# Designing a minibinder for an Lrp/AsnC family regulator

How does a small helical protein hold on to a surface that mixes exposed backbone, charged side chains and oily patches? Polar groups give up water when they are buried and need partners in return, while nonpolar groups need a close fit. That is the problem posed by this site on a bacterial Lrp/AsnC family transcriptional regulator.

Target sequence: METREKILQLLEENARLSIDELAVMTGLDAGTVARTVAQLEADNVILGYSAAVNWEKTSLDPVTALIEVRVTPQRDQGFDHIARRIYRFPQVKSCYLMSGGFDLMVIVEDTSLKAVAQFVSEKIAPLDSVLSTQTHFILKKYKMNGLEFDVRNGDDREAVVL

Starting binder, 74 residues: NAEIQKLIRDSKRILRNHKRDRKKVLRWLRDQLRSGKMPAALARQRIREALEFYPNERALYKRKLRMYQRLARQ

In silico complex, binder last:
């Protein structure tokens, strides 16, 4: 495995690893690791850093919805133009081109069901390439980006099997 | 003509999914309210919003379906 891919895998698993920790784990000097990480950030290979938050355990409990979007076929541009118009909205947390019976999977997050509905009706549905939308409210999240929402402290996730 | 048939099929699919989705969402929210797993004021607010959302969506796609069906007949 190439050095930068190893650094990327380590950071994806734990973004709080320091340059010195990465250097130990990769067998590289800290200067080389620092330059590599800086270049990965500059090249948008590393898109950013964020905490994974279980909002259900807080006083804020946003509404998340999966929006099925069907669009007019595009002759020469594919789906990139309409996807960009959609994912530039800050309420859109994810936007994927789908192989199934709809074209774009759009994940929207807002403060209420009404806010989600208004966002779809006012910002997505009126776009001239959009044929239809269907909103599916996410009722409960079990796992996201490899992290489980129902985590028990000191439980079997990290237990040693003897 | 083929485009109108696609719009008819899409509208019918949305209406079928909508009926099932409404039932599941309301059942989930009522269970959350009953069990106390969600703060009661929040659960009641989400129930009210769902009760408004689904009839509005149903009315929209029923109107679209009726319009597309008329266009298909001329």
């Amino acid at each position: 495995m190439e050095t930068r891919e190893k650094i990327l895998q380590l950071l994806e698993e734990n973004a709080r690893l320091s340059i010195d920790e990465l250097a130990v784990m990769t067998g590289l000097d800290a200067g080389t690791v620092a330059r590599t990480v800086a270049q990965l950030e500059a090249d948008n290979v590393i898109l950013g850093y964020s905490a994974a938050v279980n909002w259900e355990k807080t006083s804020l409990d946003p509404v998340t919805a999966l929006i099925e979007v069907r669009v007019t076929p595009q002759r020469d541009q594919g789906f990139d133009h309409i996807a960009r118009r959609i994912y530039r909205f800050p309420q859109v947390k994810s936007c994927y081109l789908m192989s199934g019976g709809f074209d774009l999977m759009v994940i929207v997050e807002d403060t209420s069901l009404k806010a989600v509905a208004q966002f779809v009706s006012e910002k997505i549905a009126p776009l001239d390439s959009v044929l239809s939308t269907q909103t599916h409210f996410i009722l409960k999240k079990y796992k996201m980006n490899g992290l489980e929402f129902d985590v028990r402290n000191g439980d079997d996730r990290e237990a040693v099997v003897l | 003509n083929a485009e109108i048939q696609k719009l008819i099929r899409d509208s019918k699919r949305i209406l079928r999914n909508h009926k099932r989705d409404r039932k599941k969402v309301l059942r989930w929210l009522r269970d959350q309210l009953r069990s106390g797993k969600m703060p009661a004021a929040l659960a009641r607010q989400r129930i009210r919003e769902a009760l408004e959302f689904y009839p509005n969506e149903r009315a929209l796609y029923k109107r679209k379906l009726r319009m597309y069906q008329r266009l298909a007949r001329q």

The binder lays its first and second helices against the target's strands, loops and a neighboring helix. Every structure and outcome here is a model's prediction, and none comes from a laboratory measurement.

## Y61L

Can leucine stand in for Tyr61 in the binder's second helix? The variant scores below the starting design, and the model finds no convincing placement for it. Tyr61 rests against the target's Ser132 and hydrogen-bonds to the backbone of Thr133. Leucine has neither the ring nor the hydroxyl, so lost reach and lost bonding may both matter.

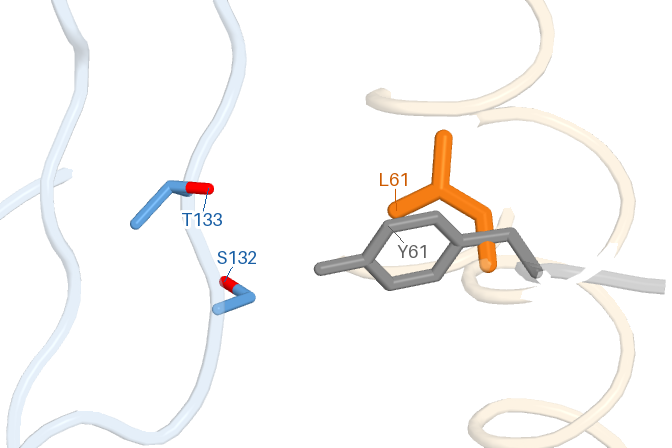
Y61L beside the target's Ser132 and Thr133, with the old side chain gray, the new one orange and target residues blue. The close-ups each come from a single predicted structure, whose polar contacts are dashed; a bond that most other predictions lack is treated as absent in the text.

## M38R

What does arginine do in place of the binder's loop residue Met38? Predicted binding is essentially unchanged. Methionine has no lasting contact with the target, whereas arginine forms a salt bridge with the target's Asp61. Perhaps water competes too well at this loop for the pair to add much. Met38 stays.

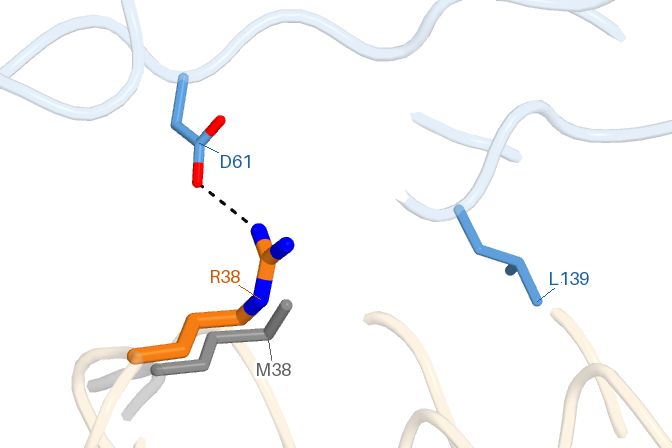
M38R with the target's Asp61 and Leu139.

## N17I, R46Q and K64R

How does the binder take one mutation in its first helix and two in its second? The set underperforms the starting design in silico. Ile17 still touches the target's Gln134 but cannot make asparagine's hydrogen bond. Arg46 had engaged the target's Asp61 through both charge and backbone, and leaned on Leu113, while Gln46 only grazes Val63 and Leu113.

Arg64 settles against the target's Ser132, which loses its contacts with binder Asp10 and Tyr61. Binder Glu49 gains a backbone hydrogen bond to the target's Lys114. The polar losses plausibly dominate, though no single mutation can be blamed.

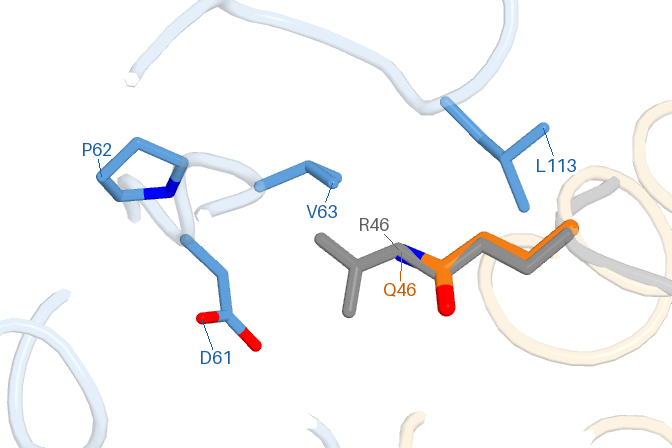
R46Q with the target's Asp61, Pro62, Val63 and Leu113.

## H18S

Does it matter if His18, in the binder's first helix, shrinks to serine? It does: the mutation is predicted to improve binding, and this becomes the best design so far. Both side chains merely brush the target's Gln134, so the contacts do not explain the gain.

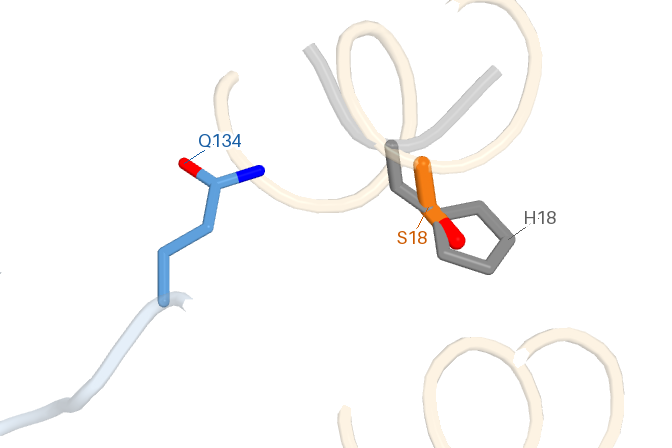
H18S near the target's Gln134.

## M38R with Ser18 in place

What happens when the binder's loop arginine joins Ser18? The variant scores level with the best design so far and is not kept. Where methionine had no steady partner, Arg38 now pairs with both Glu56 and Asp61 of the target. Complementary charges evidently do not guarantee a predicted gain.

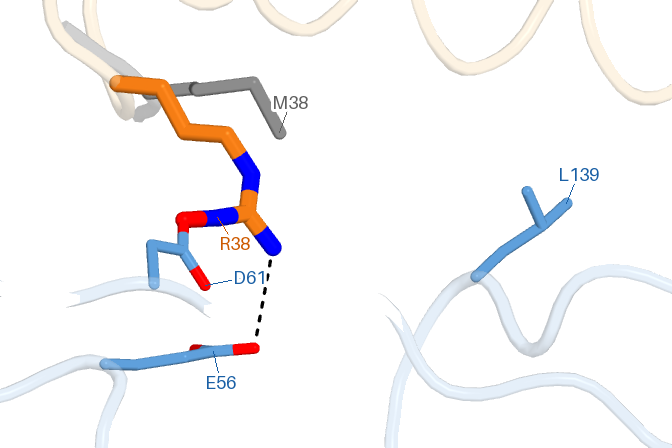
M38R with the target's Glu56, Asp61 and Leu139.

## I14V

What is one carbon worth at Ile14 in the binder's first helix? The valine variant is less likely to bind, by the model, than the best design so far. Like isoleucine, valine sits against the target's Gln134, but binder Asn17 loses both its packing and its hydrogen bond there, while binder Glu57 picks up a bond. The larger isoleucine may hold Gln134 where Asn17 can reach it.

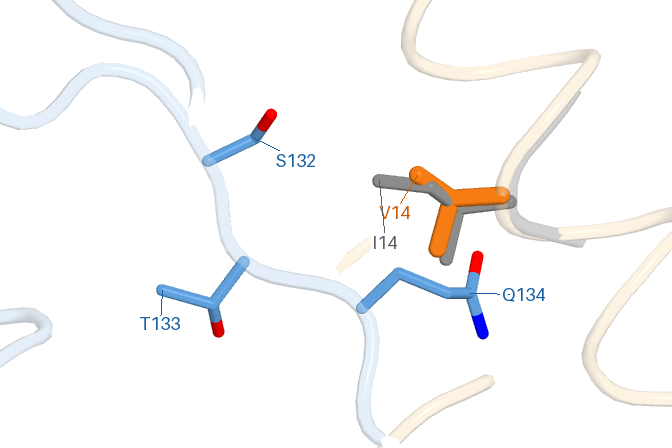
I14V against the target's Ser132, Thr133 and Gln134.

## L7M, N17V and R46F

What comes of placing these three nonpolar side chains on the binder's helices? The variant neither outperforms nor underperforms the best design so far in silico, and it is set aside. It does, however, dock differently. Met7 gives up leucine's contact with the target's Leu131, and Val17 leaves Gln134.

Phe46 trades arginine's contacts at the target's Asp61 and Leu113 for a largely nonpolar patch of Ala117, Val120, Thr135 and Phe137. That patch suits an aromatic ring, which may offset the lost polar bonds.

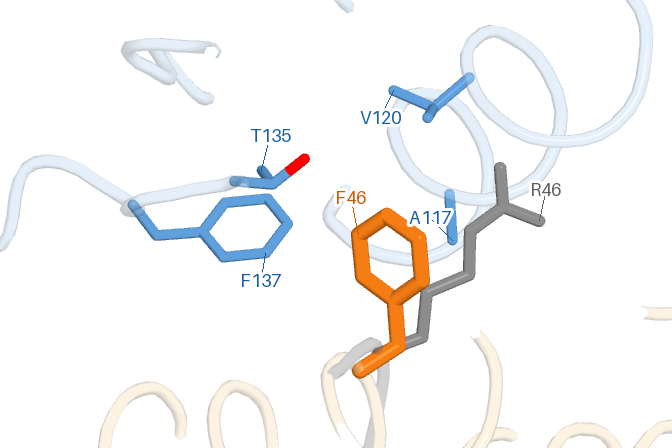
R46F with the target's Ala117, Val120, Thr135 and Phe137, the old binder laid onto the new pose.

## D10Q, I14K and W28F

How do three mutations along the binder's first helix fare? They score far below the best design so far, with no reliable docking arrangement. Asp10 had formed a salt bridge with the target's Arg70 and a hydrogen bond with Ser132, and neutral glutamine cannot replace the charge. Lysine puts a positive group where Ile14 lay against the target's Gln134, and phenylalanine shrinks the ring that covered Leu139 and Lys140. The charge changes are plausible causes, but neither is isolated.

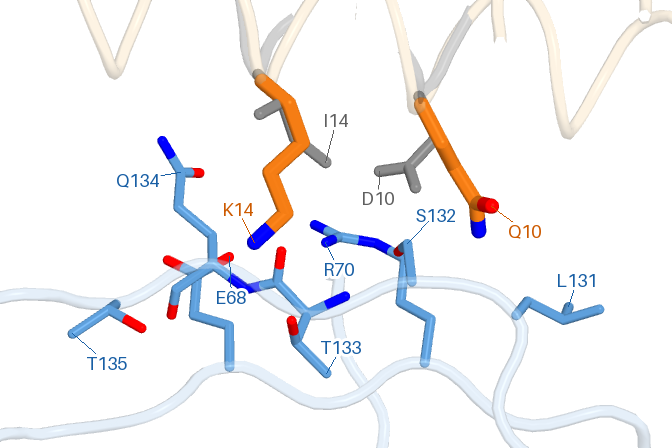
I14K and D10Q, laid onto the earlier design's pose, with the target's Glu68, Arg70 and Leu131 through Thr135.

## L7M, R13G and E49V

What if the binder takes methionine and glycine in its first helix and valine in its second? The combination is predicted to impair binding severely, and no trustworthy complex emerges. In the best design so far, Leu7 touches the target's Leu131, and Arg13 pairs with Glu68 and bonds to Gln134, despite lying near the like-charged Arg70. Binder Glu49 rests on the target's Leu113 and Lys114 and bonds to the Leu113 backbone.

Glycine and valine cannot make those side-chain bonds, and glycine also tends to loosen helices. Both helices may therefore lose their hold at once.

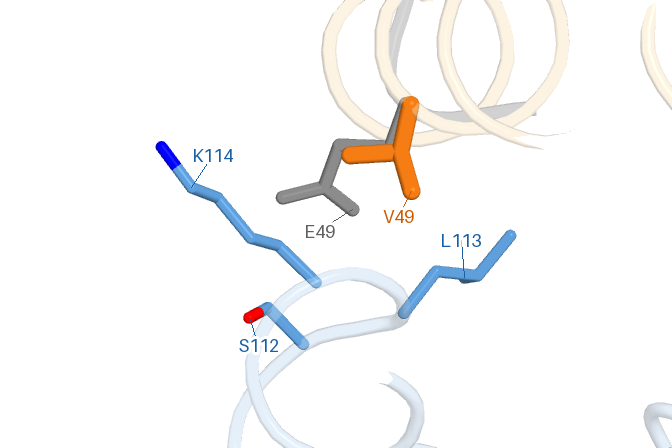
E49V, laid onto the earlier design's pose, with the target's Ser112, Leu113 and Lys114.

## R13E, V25R and Y61F

How does the binder respond to a reversed charge, an added charge and a deleted hydroxyl? The variant is much less likely to bind, by the model, which cannot place it with confidence. Glu13 would avoid repelling the target's Arg70 but would face the acidic Glu68. Arg25 puts a charge where valine met the target's oily Leu139, and Phe61 cannot bond to the Thr133 backbone. That last loss fits the Y61L result, although any of the three could contribute.

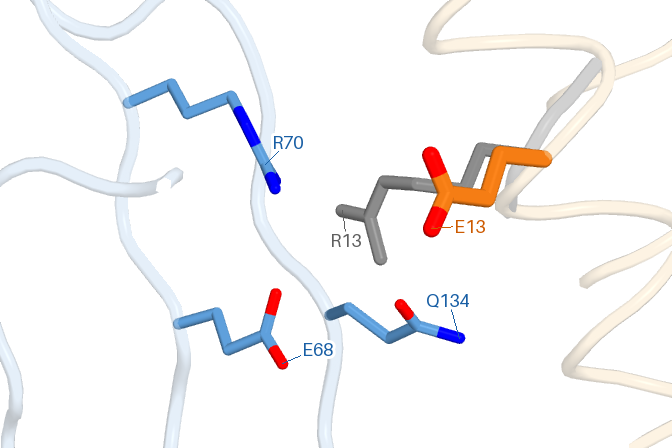
R13E, laid onto the earlier design's pose, with the target's Glu68, Arg70 and Gln134.

## L42H, R46K and E49L

What follows from changing three neighbors on the binder's second helix? The variant underperforms the best design so far by a wide margin in silico and has no dependable pose. Histidine is more polar than Leu42, which lay against the target's Asp61. Lysine keeps Arg46's charge but lacks the broad guanidinium group suited to engaging both the side chain and backbone of that aspartate. Leu49 cannot bond to the target's Leu113 backbone. Their separate costs are unknown.

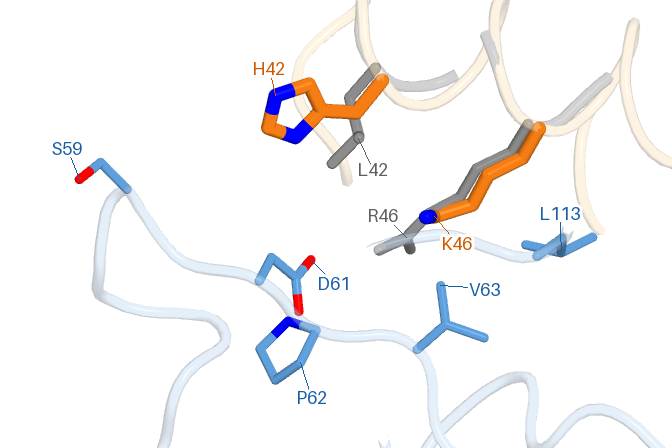
L42H and R46K, laid onto the earlier design's pose, with the target's Ser59, Asp61, Pro62, Val63 and Leu113.

## R46A

What happens when the binder's Arg46 alone is cut back to alanine? Predicted binding is greatly impaired, and the model no longer settles on a pose. A methyl group cannot replace the salt bridge and backbone bond to the target's Asp61, or the packing on Leu113. Arginine appears to anchor this arrangement, since the variant that held level without it, carrying Phe46, docked another way.

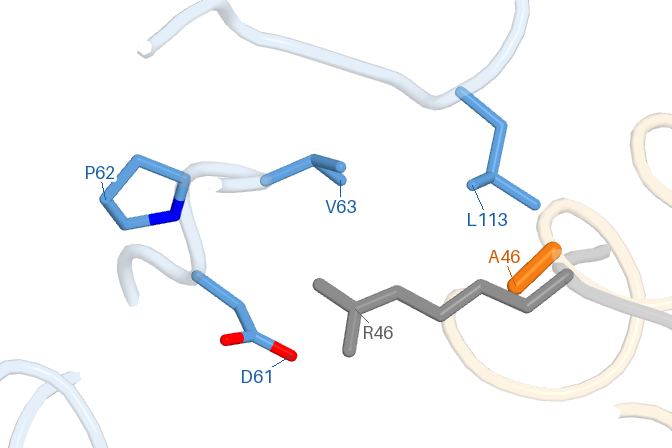
R46A with the target's Asp61, Pro62, Val63 and Leu113.

## D21N

Does the model distinguish an acid from its amide at Asp21 in the binder's first helix? Yes: the asparagine variant scores above the best design so far and takes its place, carrying Ser18 along. Both side chains hydrogen-bond to the target's His136, and binder Lys64 now bonds to the backbone of the target's Leu131. A neutral amide may keep the histidine contact at a lower cost in shed water.

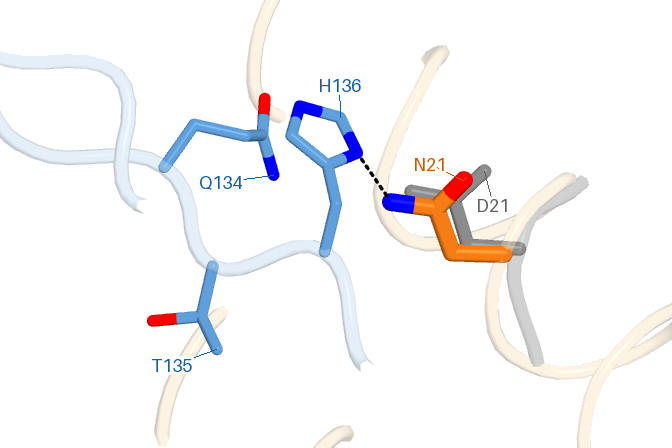
D21N with the target's Gln134, Thr135 and His136.

## L7F, E57H and K64G

What about a ring at binder position 7, with histidine and glycine in the second helix? This variant falls far below the best design so far, and its placement is uncertain. Phenylalanine is bulkier than Leu7, which touched the target's Leu131. Histidine may miss Glu57's hydrogen bond to the target's Gln134, and glycine removes Lys64's bond to the Leu131 backbone. Crowding, lost bonds and a floppier helix are all possible explanations.

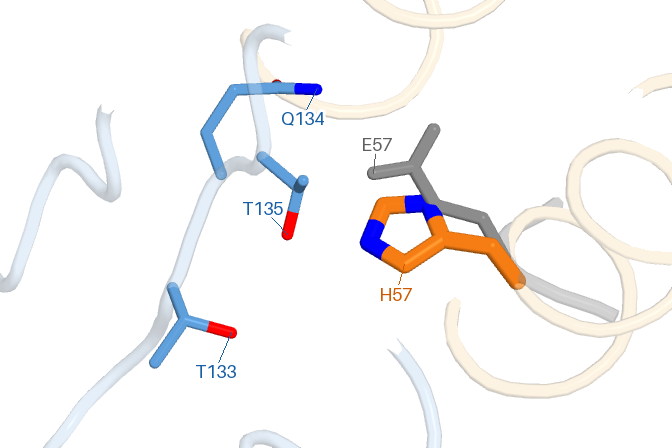
E57H with the target's Thr133, Gln134 and Thr135.

## W28F

How does the binder fare with only Trp28, in its first helix, changed to phenylalanine? The model finds it about as likely to bind as the best design so far, which stays unchanged. The smaller ring still covers the target's Leu139 but no longer reaches Lys140. That contact seems dispensable, which points toward D10Q or I14K as the source of the earlier drop.

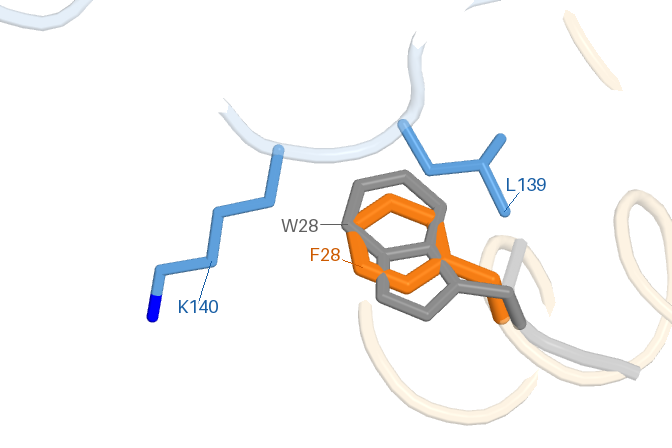
W28F beside the target's Leu139 and Lys140.

## L7N, W28F and M38R

What happens when asparagine at binder position 7 accompanies two familiar mutations? The trio outperforms the best design so far in silico, and all three are kept. Asn7 exchanges leucine's packing on the target's Leu131 for a hydrogen bond to Arg70, and binder Arg13 no longer crowds that positive charge. Phe28 again keeps the target's Leu139 while releasing Lys140. Arg38 rests on the target's Glu56 and forms salt bridges with it and Asp61.

W28F and M38R each made little difference alone, so it is tempting to credit Asn7. But L7N is never tested by itself, and the gain may need the combination.

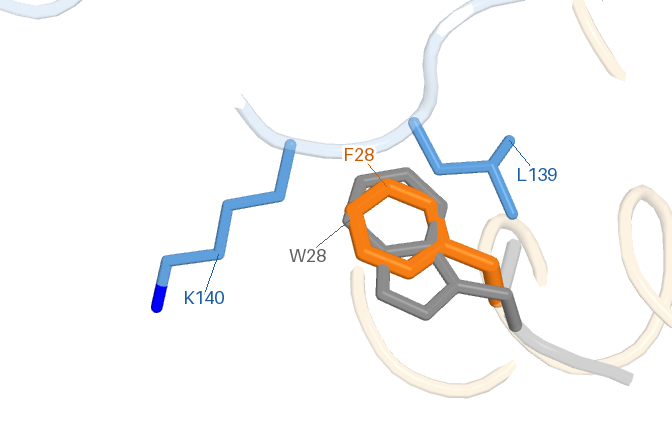
W28F with the target's Leu139 and Lys140.

## The resulting design

The best design overall carries L7N, H18S, D21N, W28F and M38R. It scores far above the starting design, with a confidently predicted interface.

Final sequence: NAEIQKNIRDSKRILRNSKRNRKKVLRFLRDQLRSGKRPAALARQRIREALEFYPNERALYKRKLRMYQRLARQ

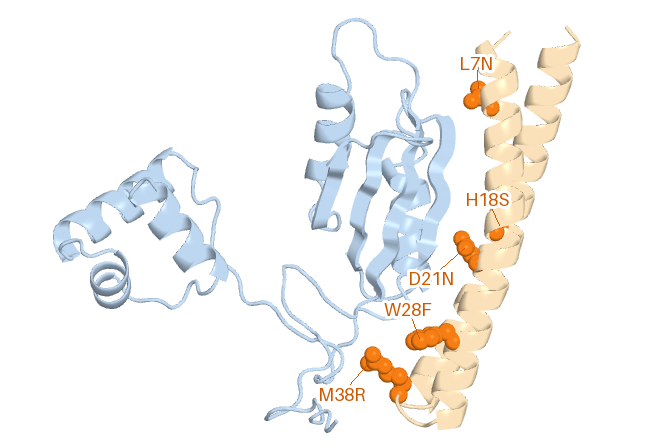
The whole final complex, with the target pale blue, the binder pale orange and side chains that differ from the start as orange spheres.

## What does this target want from a binder?

The predictions favor polar side chains that reach the target's backbone. The clearest cases are binder Arg46 at the target's Asp61 and binder Tyr61 at Thr133, each costly to replace in a single mutation. Binder Glu49 and Lys64 make similar bonds to the target's Leu113 and Leu131, though their evidence comes from combined mutations.

Along the binder's first helix, the favored pattern is Asn7 and acidic Asp10 facing the target's Arg70, basic Arg13 facing Glu68, Ile14 and Asn17 at Gln134, a small Ser18, and neutral Asn21 at His136. Nonpolar contacts complete the modelled interface: binder Val25 and either tested ring at position 28 cover the target's Leu139, while binder Phe53 and Tyr54 meet Phe137. Binder Arg38 complements the target's acidic loop but brings no predicted gain alone.

The predictions argue against shortening the binder's Ile14, Arg46 or Tyr61 in this pose. More tentatively, they discourage breaking the charge pairs at positions 10 and 13, placing charges at nonpolar positions 14 and 25, and putting glycine in the contact helices.